The starting design was a 94-residue helical minibinder against a NIPSNAP domain-containing protein from Pseudomonadota. None of the binders described here was made or assayed, and all structures and binding effects are computed.

Target sequence: MIVEQRTYTLHPGNIPSFMALYQNEGLPIQRQYLKRMLGYYMSEIGELNQLIHLWGYNSFEERLEVRQLMRDDPAFQVYWQKVQPLIQHQKTCILLPAPVFRQRLDTFVEVIDASQS

Starting design: HIDLEALSSEELKEIIREMLRNSSAIEEIVRSMPGSIGEKASRLLAHMRKSFRIFEKAEKSGSEIDKEDLRLAVEYLMRLQEQIAELARESAEQ

Predicted complex (target, then binder):
């Protein structure tokens, strides 16, 4: 399993607007394609105006495939056009779970996967 | 020594197309590796092939591919190719 960390730096003051659009429009669409949200955080202190969110995939190829399917969805395209102006910068990196955390992560993923029935 | 972040989407696609065009040479190298080294190289090659099929499908359907996804795919494919090359050198040293 791999973990994708996505970091969005938003223009100042846009976290509430982004999160409202995400909760009401983006998340229902994204949930159809991306099954394993491992974390989703808003910056509080330090570097401000950031969203940091973590996603699990079985492989890098799966990540490429499912994200392309999501981006091809016209409903996602409409959502993305609304939130894209709120984003100043975005970064992505691919991580491996550290061995010390792996068992806890696997347990969490089992709960997530069971909830997808 | 390519700065992938400086490249356009079309430049990144061309790198993937070039890697795909060259993949038959990589396949032949992998077929020449015996034993457990060959098995490991074959698994890396399978990952490369799947990534190429995903890219080809997206291009054939006219799908817009996110520039960040193209950059990550190029980095992944380059890493896999480098790992196969390392295994080939190890195989030749025996």
């Amino acid at each position: 399993m791999i973990v994708e960390q996505r970091t969005y730096t938003l223009h100042p003051g846009n976290i509430p607007s982004f999160m409202a659009l995400y909760q009401n429009e983006g998340l229902p669409i994204q949930r159809q394609y991306l099954k394993r949200m491992l974390g989703y955080y808003m910056s509080e202190i330090g570097e401000l105006n950031q969203l940091i969110h973590l996603w699990g995939y079985n492989s890098f190829e799966e990540r490429l495939e499912v994200r392309q399917l999501m981006r091809d969805d016209p409903a996602f395209q409409v959502y993305w056009q609304k939130v894209q102006p709120l984003i100043q910068h975005q970064k992505t990196c691919i991580l491996l779970p550290a061995p010390v955390f792996r068992q806890r992560l696997d347990t969490f993923v089992e709960v997530i996967d069971a909830s997808q029935s | 020594h390519i700065d992938l972040e400086a490249l356009s989407s079309e430049e990144l696609k061309e790198i993937i197309r070039e890697m795909l065009r060259n993949s038959s040479a990589i396949e032949e190298i992998v077929r020449s590796m015996p034993g457990s080294i060959g098995e490991k190289a074959s698994r890396l090659l399978a990952h490369m092939r799947k990534s190429f099929r995903i890219f080809e499908k997206a291009e054939k359907s006219g799908s817009e591919i996110d520039k960040e996804d193209l950059r990550l795919a190029v980095e992944y494919l380059m890493r896999l190719q480098e790992q196969i090359a390392e295994l080939a050198r190890e195989s030749a040293e025996q």

The binder's second and third helices, and the loop between them, lay against the target's helical stretch from F60 to D72 and the strand carrying T92. Binder H47, K50, I54 and Y76 surrounded target E61, while binder D66, E68 and D69 paired with target arginines. Each round was compared with the parent sequence, meaning the best design up to that point.

## Round 1: D69G

With D69G engineered into the binder, the target was predicted to find it a looser partner. Binder D69, on helix 3, had formed a salt bridge with target R63, which glycine hardly reached. Losing that charge pair probably hurt, and glycine may also have loosened the helix. The swap was dropped.

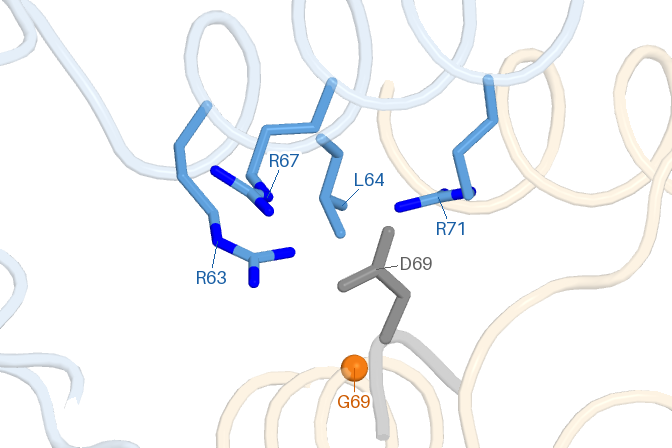
The D69G swap near target R63, R67 and R71, with the old side chain in gray, the new one in orange and target residues in blue. In every panel, a dashed line is a polar contact in that particular model; some don't hold up in repeat predictions, and the text doesn't count them.

## Round 2: S61A and L72I

With S61A and L72I in place, predicted binding was stronger than for the parent sequence. Binder position 61, on helix 2, had no lasting target contact either way. On helix 3, I72 kept leucine's packing against target F60 and T92 and added I94, while binder D69 gained a salt bridge with target R6. The wider nonpolar contact or alanine's preference for helices could have helped, but their effects were not separated. Both swaps were carried forward.

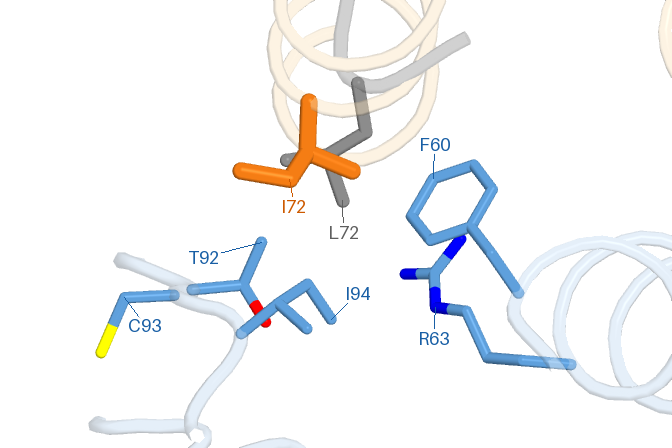
The L72I swap with target F60, T92 and I94.

## Round 3: E64D and Y76D

The computed annotation for E64D with Y76D was strongly affinity-reducing, and the variant could not be docked reliably. In the parent, binder loop residue E64 had hydrogen-bonded through its backbone to target Q68 and R71. Binder Y76, on helix 3, had packed against target F60 and E61 and hydrogen-bonded to E61. Aspartate there would remove the ring and set a negative charge beside a glutamate, a plausible cause, though E64D may have contributed. Neither was kept.

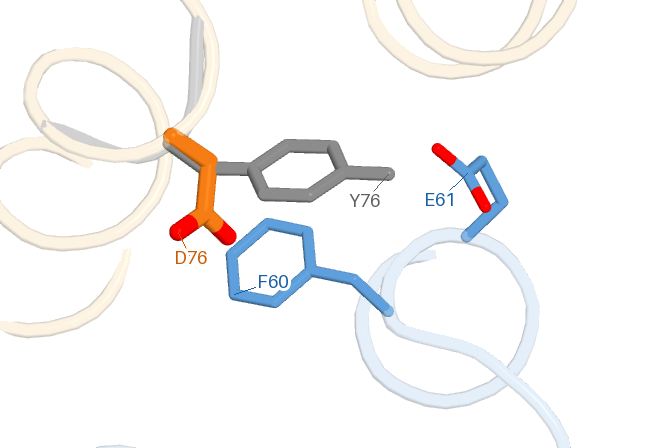
The Y76D swap by target F60 and E61, with the variant laid onto the earlier design's pose.

## Round 4: D66W and A73Y

Under D66W and A73Y, modelled affinity hardly moved. Binder loop residue D66 gave up salt bridges with target R6 and R71, and tryptophan instead packed against target R71, F76 and W80. On helix 3, binder A73 had only grazed target F60 and L64, whereas tyrosine packed against L64. The added packing may have offset the lost charge pairs. The parent sequence stood.

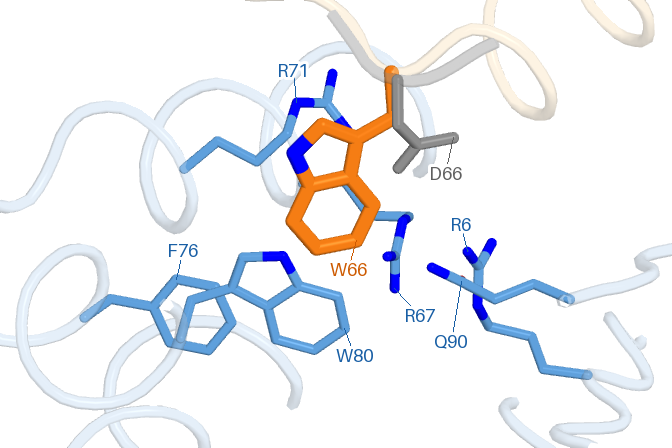
The D66W swap among target R6, R71, F76 and W80.

## Round 5: I65V

Given I65V, the target was expected to find the binder an essentially unchanged partner. Both side chains at this loop position only brushed target Q68 and R71, so removing one carbon apparently cost little. The swap was not retained.

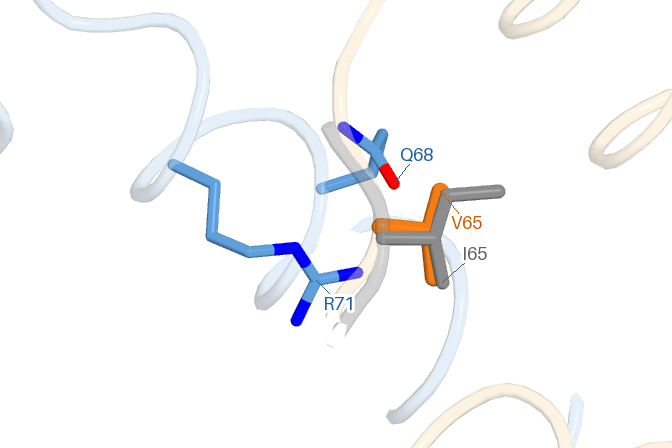
The I65V swap beside target Q68 and R71.

## Round 6: D69W

With D69W in place, computed binding was far weaker than for the parent sequence. Although close to target E4, binder D69 had formed salt bridges with target R6, R63, R67 and R71. Tryptophan replaced these with packing against target L64 and Q68 and a hydrogen bond to the L64 backbone. Neighbouring binder E68 picked up target R6 and R63 but lost its hydrogen bond to the T92 backbone. Together with the glycine result, this suggested that the arginine cluster favored a carboxylate at position 69. Aspartate stayed.

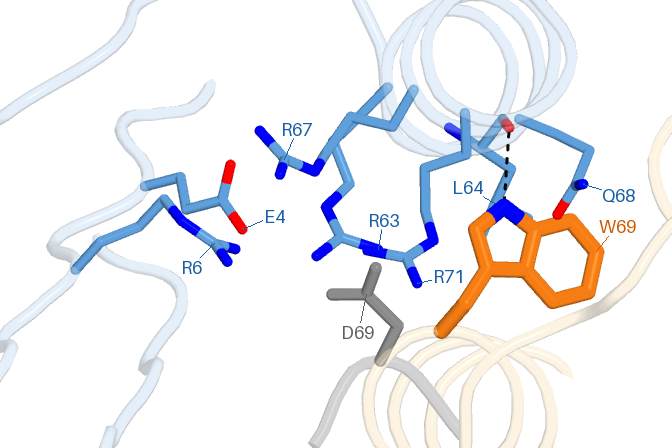
The D69W swap with target R6, R63, L64, R67, Q68 and R71.

## Round 7: K50H and R71K

K50H with R71K was annotated as affinity-reducing in the prediction. On helix 2, histidine packed against target E61 as lysine had. On helix 3, binder R71 had hydrogen-bonded to the backbone of target T92, while the shorter lysine held no lasting contact. That lost bond may explain the decline, as may the weaker positive charge beside target E61. Both swaps were discarded.

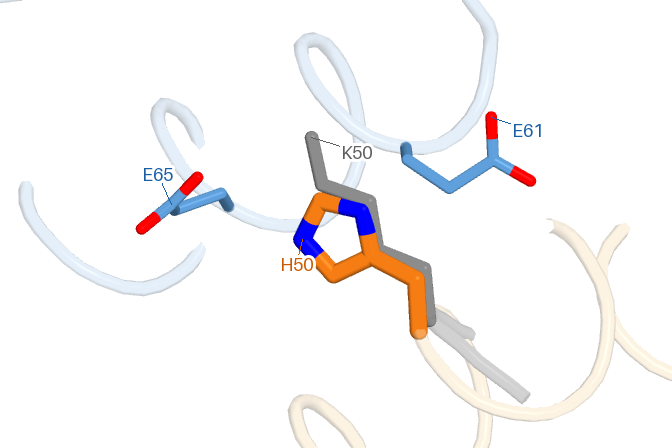
The K50H swap near target E61 and E65.

## Round 8: D66A and I72L

Under D66A and I72L, predicted affinity moved upward. Binder A66 packed against target R71 in place of aspartate's salt bridges with R6 and R71, and binder E68 took up a salt bridge with target R6. The restored binder L72 kept target F60 and T92 but lost I94, suggesting that the I94 contact was dispensable. These contacts did not clearly explain the gain, and neither swap could be credited alone. Both entered the parent sequence.

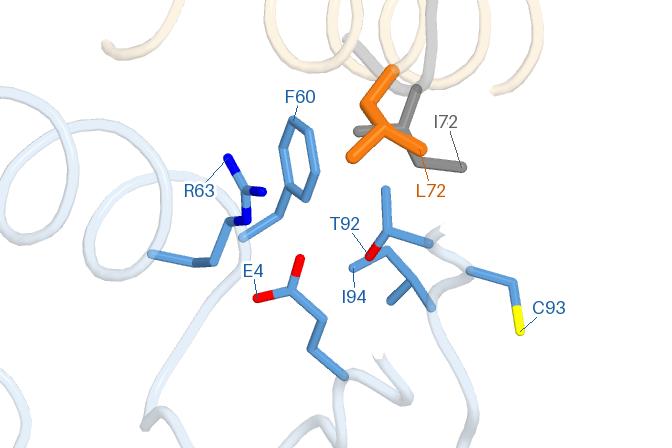
The I72L swap with target F60, T92 and I94.

## Round 9: I54D and K57R

With I54D and K57R built in, the target was predicted to find the binder a much looser partner, and no trustworthy pose emerged. On helix 2, binder I54 had packed against target E61, L64 and E65, while K57 had only skimmed E65. Aspartate would trade that nonpolar packing for a like charge between two glutamates, making it the likelier cause, although it was not tried alone. The pair was dropped.

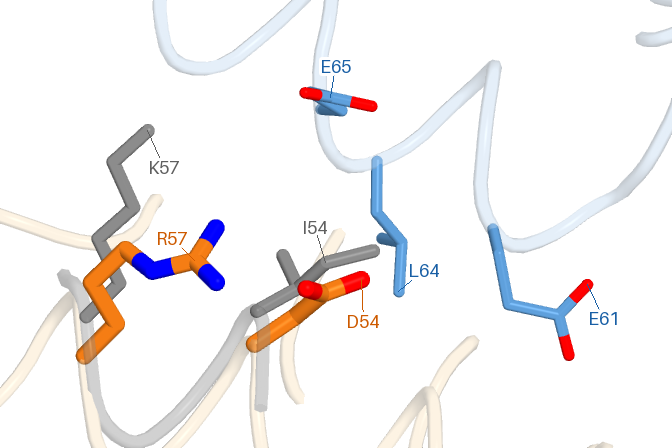
The I54D and K57R swaps facing target E61, L64 and E65.

## Round 10: E64L and I65N

With E64L and I65N in the loop, modelled binding was weaker than for the parent sequence. The backbone hydrogen bond from binder position 64 moved from target Q68 to R71, and binder N65 also bonded to R71. Meanwhile, binder A66 lost its packing on target R71, and binder E68 its salt bridge with target R6. The loop seemed to have settled less favorably despite the extra hydrogen bond. Neither swap was kept.

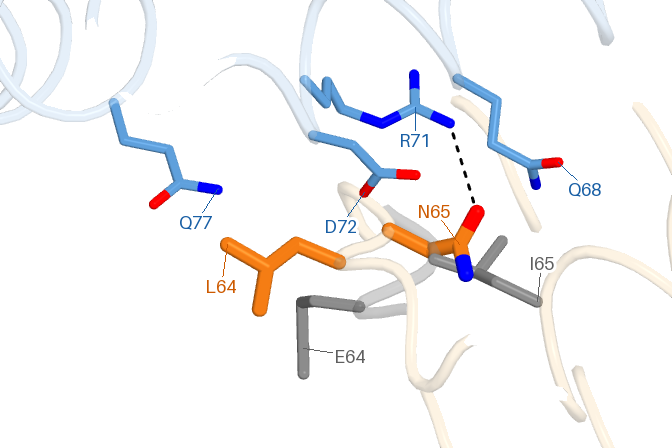
The E64L and I65N swaps near target Q68, R71 and D72.

## Round 11: I15E

The computed annotation for I15E was affinity-neutral. This helix 1 position had no lasting target contact with either side chain, which probably explains why the added charge mattered little. The parent sequence stood.

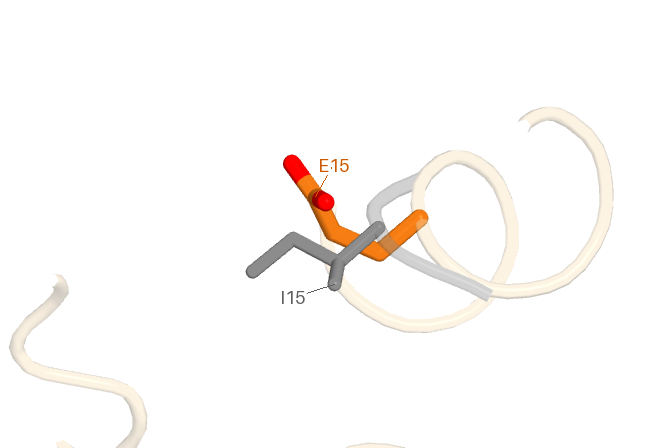
The I15E swap, with no target residue close enough to be drawn.

## Round 12: Y76H

Under Y76H, expected affinity stayed about level. Histidine kept tyrosine's packing against target F60 and its hydrogen bond to E61, losing only the packing on E61. Binder S51 also gained a hydrogen bond to that glutamate. A smaller ring able to donate a hydrogen bond appeared sufficient, but tyrosine remained in the parent.

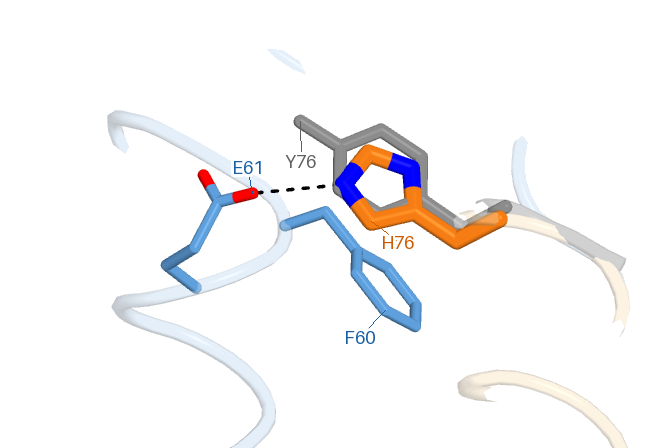
The Y76H swap against target F60 and E61.

## Round 13: H47M and A73D

With H47M and A73D introduced, the target was predicted to find the binder a far looser partner. Binder H47, on helix 2, had hydrogen-bonded to target E61 and packed against it, while methionine scarcely reached it. Binder D73 pressed a carboxylate against nonpolar target L64, where tyrosine had been tolerated in round 4. The lost bond, the misplaced charge or both could have been responsible. The swaps were discarded.

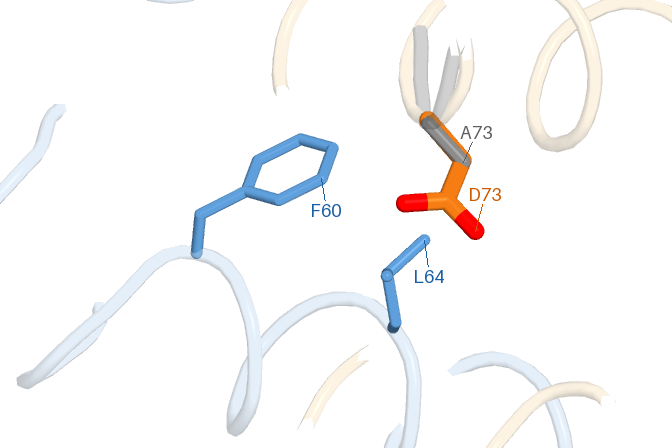
The A73D swap beside target F60 and L64.

## Round 14: I54L

With I54L in place, computed binding was about the same as for the parent sequence. Leucine still packed against target E61 and E65, though no longer against L64. Keeping a nonpolar side chain of this size seemed to matter more than its branching. Isoleucine stayed.

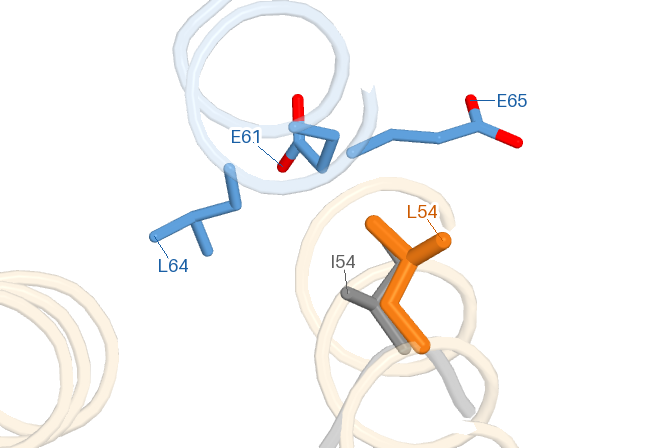
The I54L swap with target E61, L64 and E65.

## Round 15: A58F

A58F earned a predicted annotation of affinity-enhancing. Binder A58, late in helix 2, had only grazed target Q68, whereas phenylalanine packed against target E65, Q68 and L69. Binder K57 gained a salt bridge with target E65, and binder S63 packed against target Q68. Covering this stretch of the target helix apparently outweighed the loss of binder A66's contact with target R71 and binder E68's with target R6. The swap was carried forward.

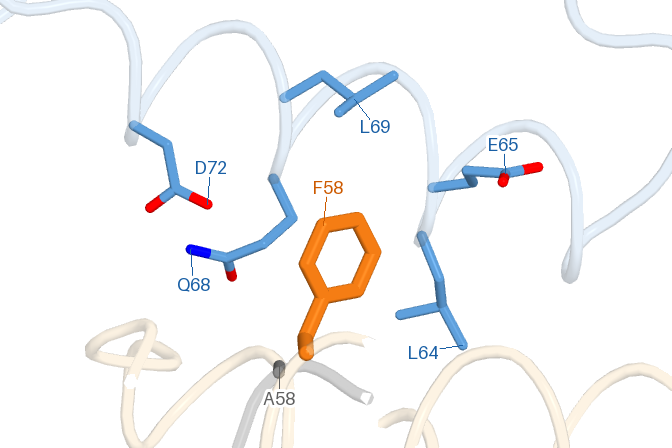
The A58F swap with target E65, Q68 and L69.

## Round 16: Y76H

Under Y76H, now alongside binder F58, modelled affinity did not appreciably move. Histidine matched tyrosine's packing against target F60 and E61 and its hydrogen bond to E61, again suggesting that either ring could serve. Tyrosine was retained.

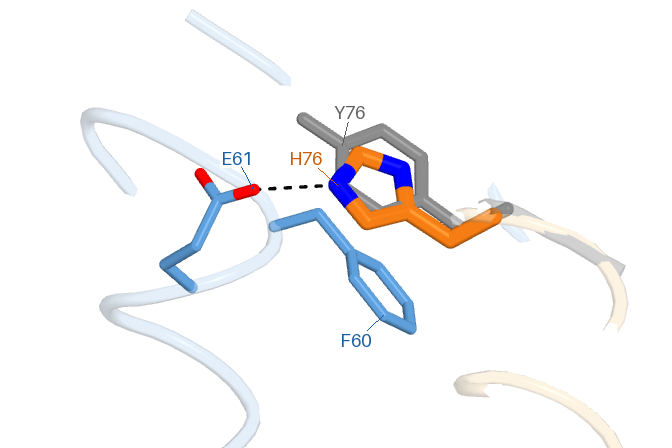
The Y76H swap next to target F60 and E61.

## The final design and what the target wants

The best design came from round 15 and differed from the start by A58F, S61A and D66A. It was predicted to bind far better than the starting design, with a confidently modelled interface.

Final design: HIDLEALSSEELKEIIREMLRNSSAIEEIVRSMPGSIGEKASRLLAHMRKSFRIFEKFEKAGSEIAKEDLRLAVEYLMRLQEQIAELARESAEQ

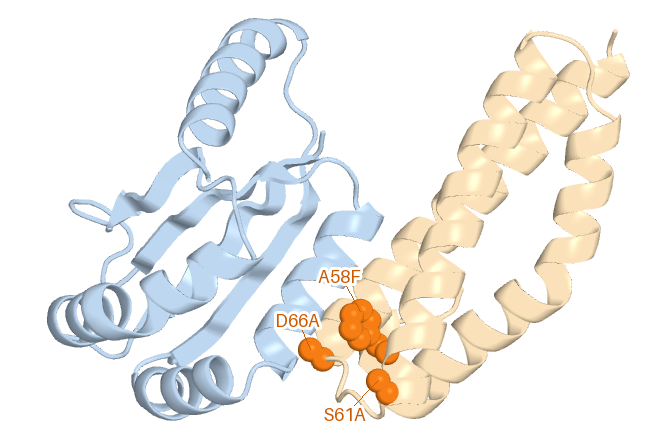
The whole final complex, with the target in pale blue, the binder in pale orange and side chains that differ from the start as orange spheres.

The predictions favored surrounding target E61 with hydrogen-bonding and packing partners: binder H47, K50, S51 and either tyrosine or histidine at 76. They favored isoleucine or leucine at binder 54 and 72, the latter against target F60, and phenylalanine at 58 to cover target E65, Q68 and L69. Aspartate at binder 69, facing target R63 and its neighbouring arginines, was preferred to both alternatives tried, while the charge at binder 66 was dispensable.

The predictions argued against removing the carboxylate at binder 69. Judging from paired swaps, they also argued against aspartate at binder 54, 73 or 76, where it would face the target's glutamates or nonpolar side chains, and for caution in replacing binder H47, K50 or R71 or reworking loop positions 64 and 65 together.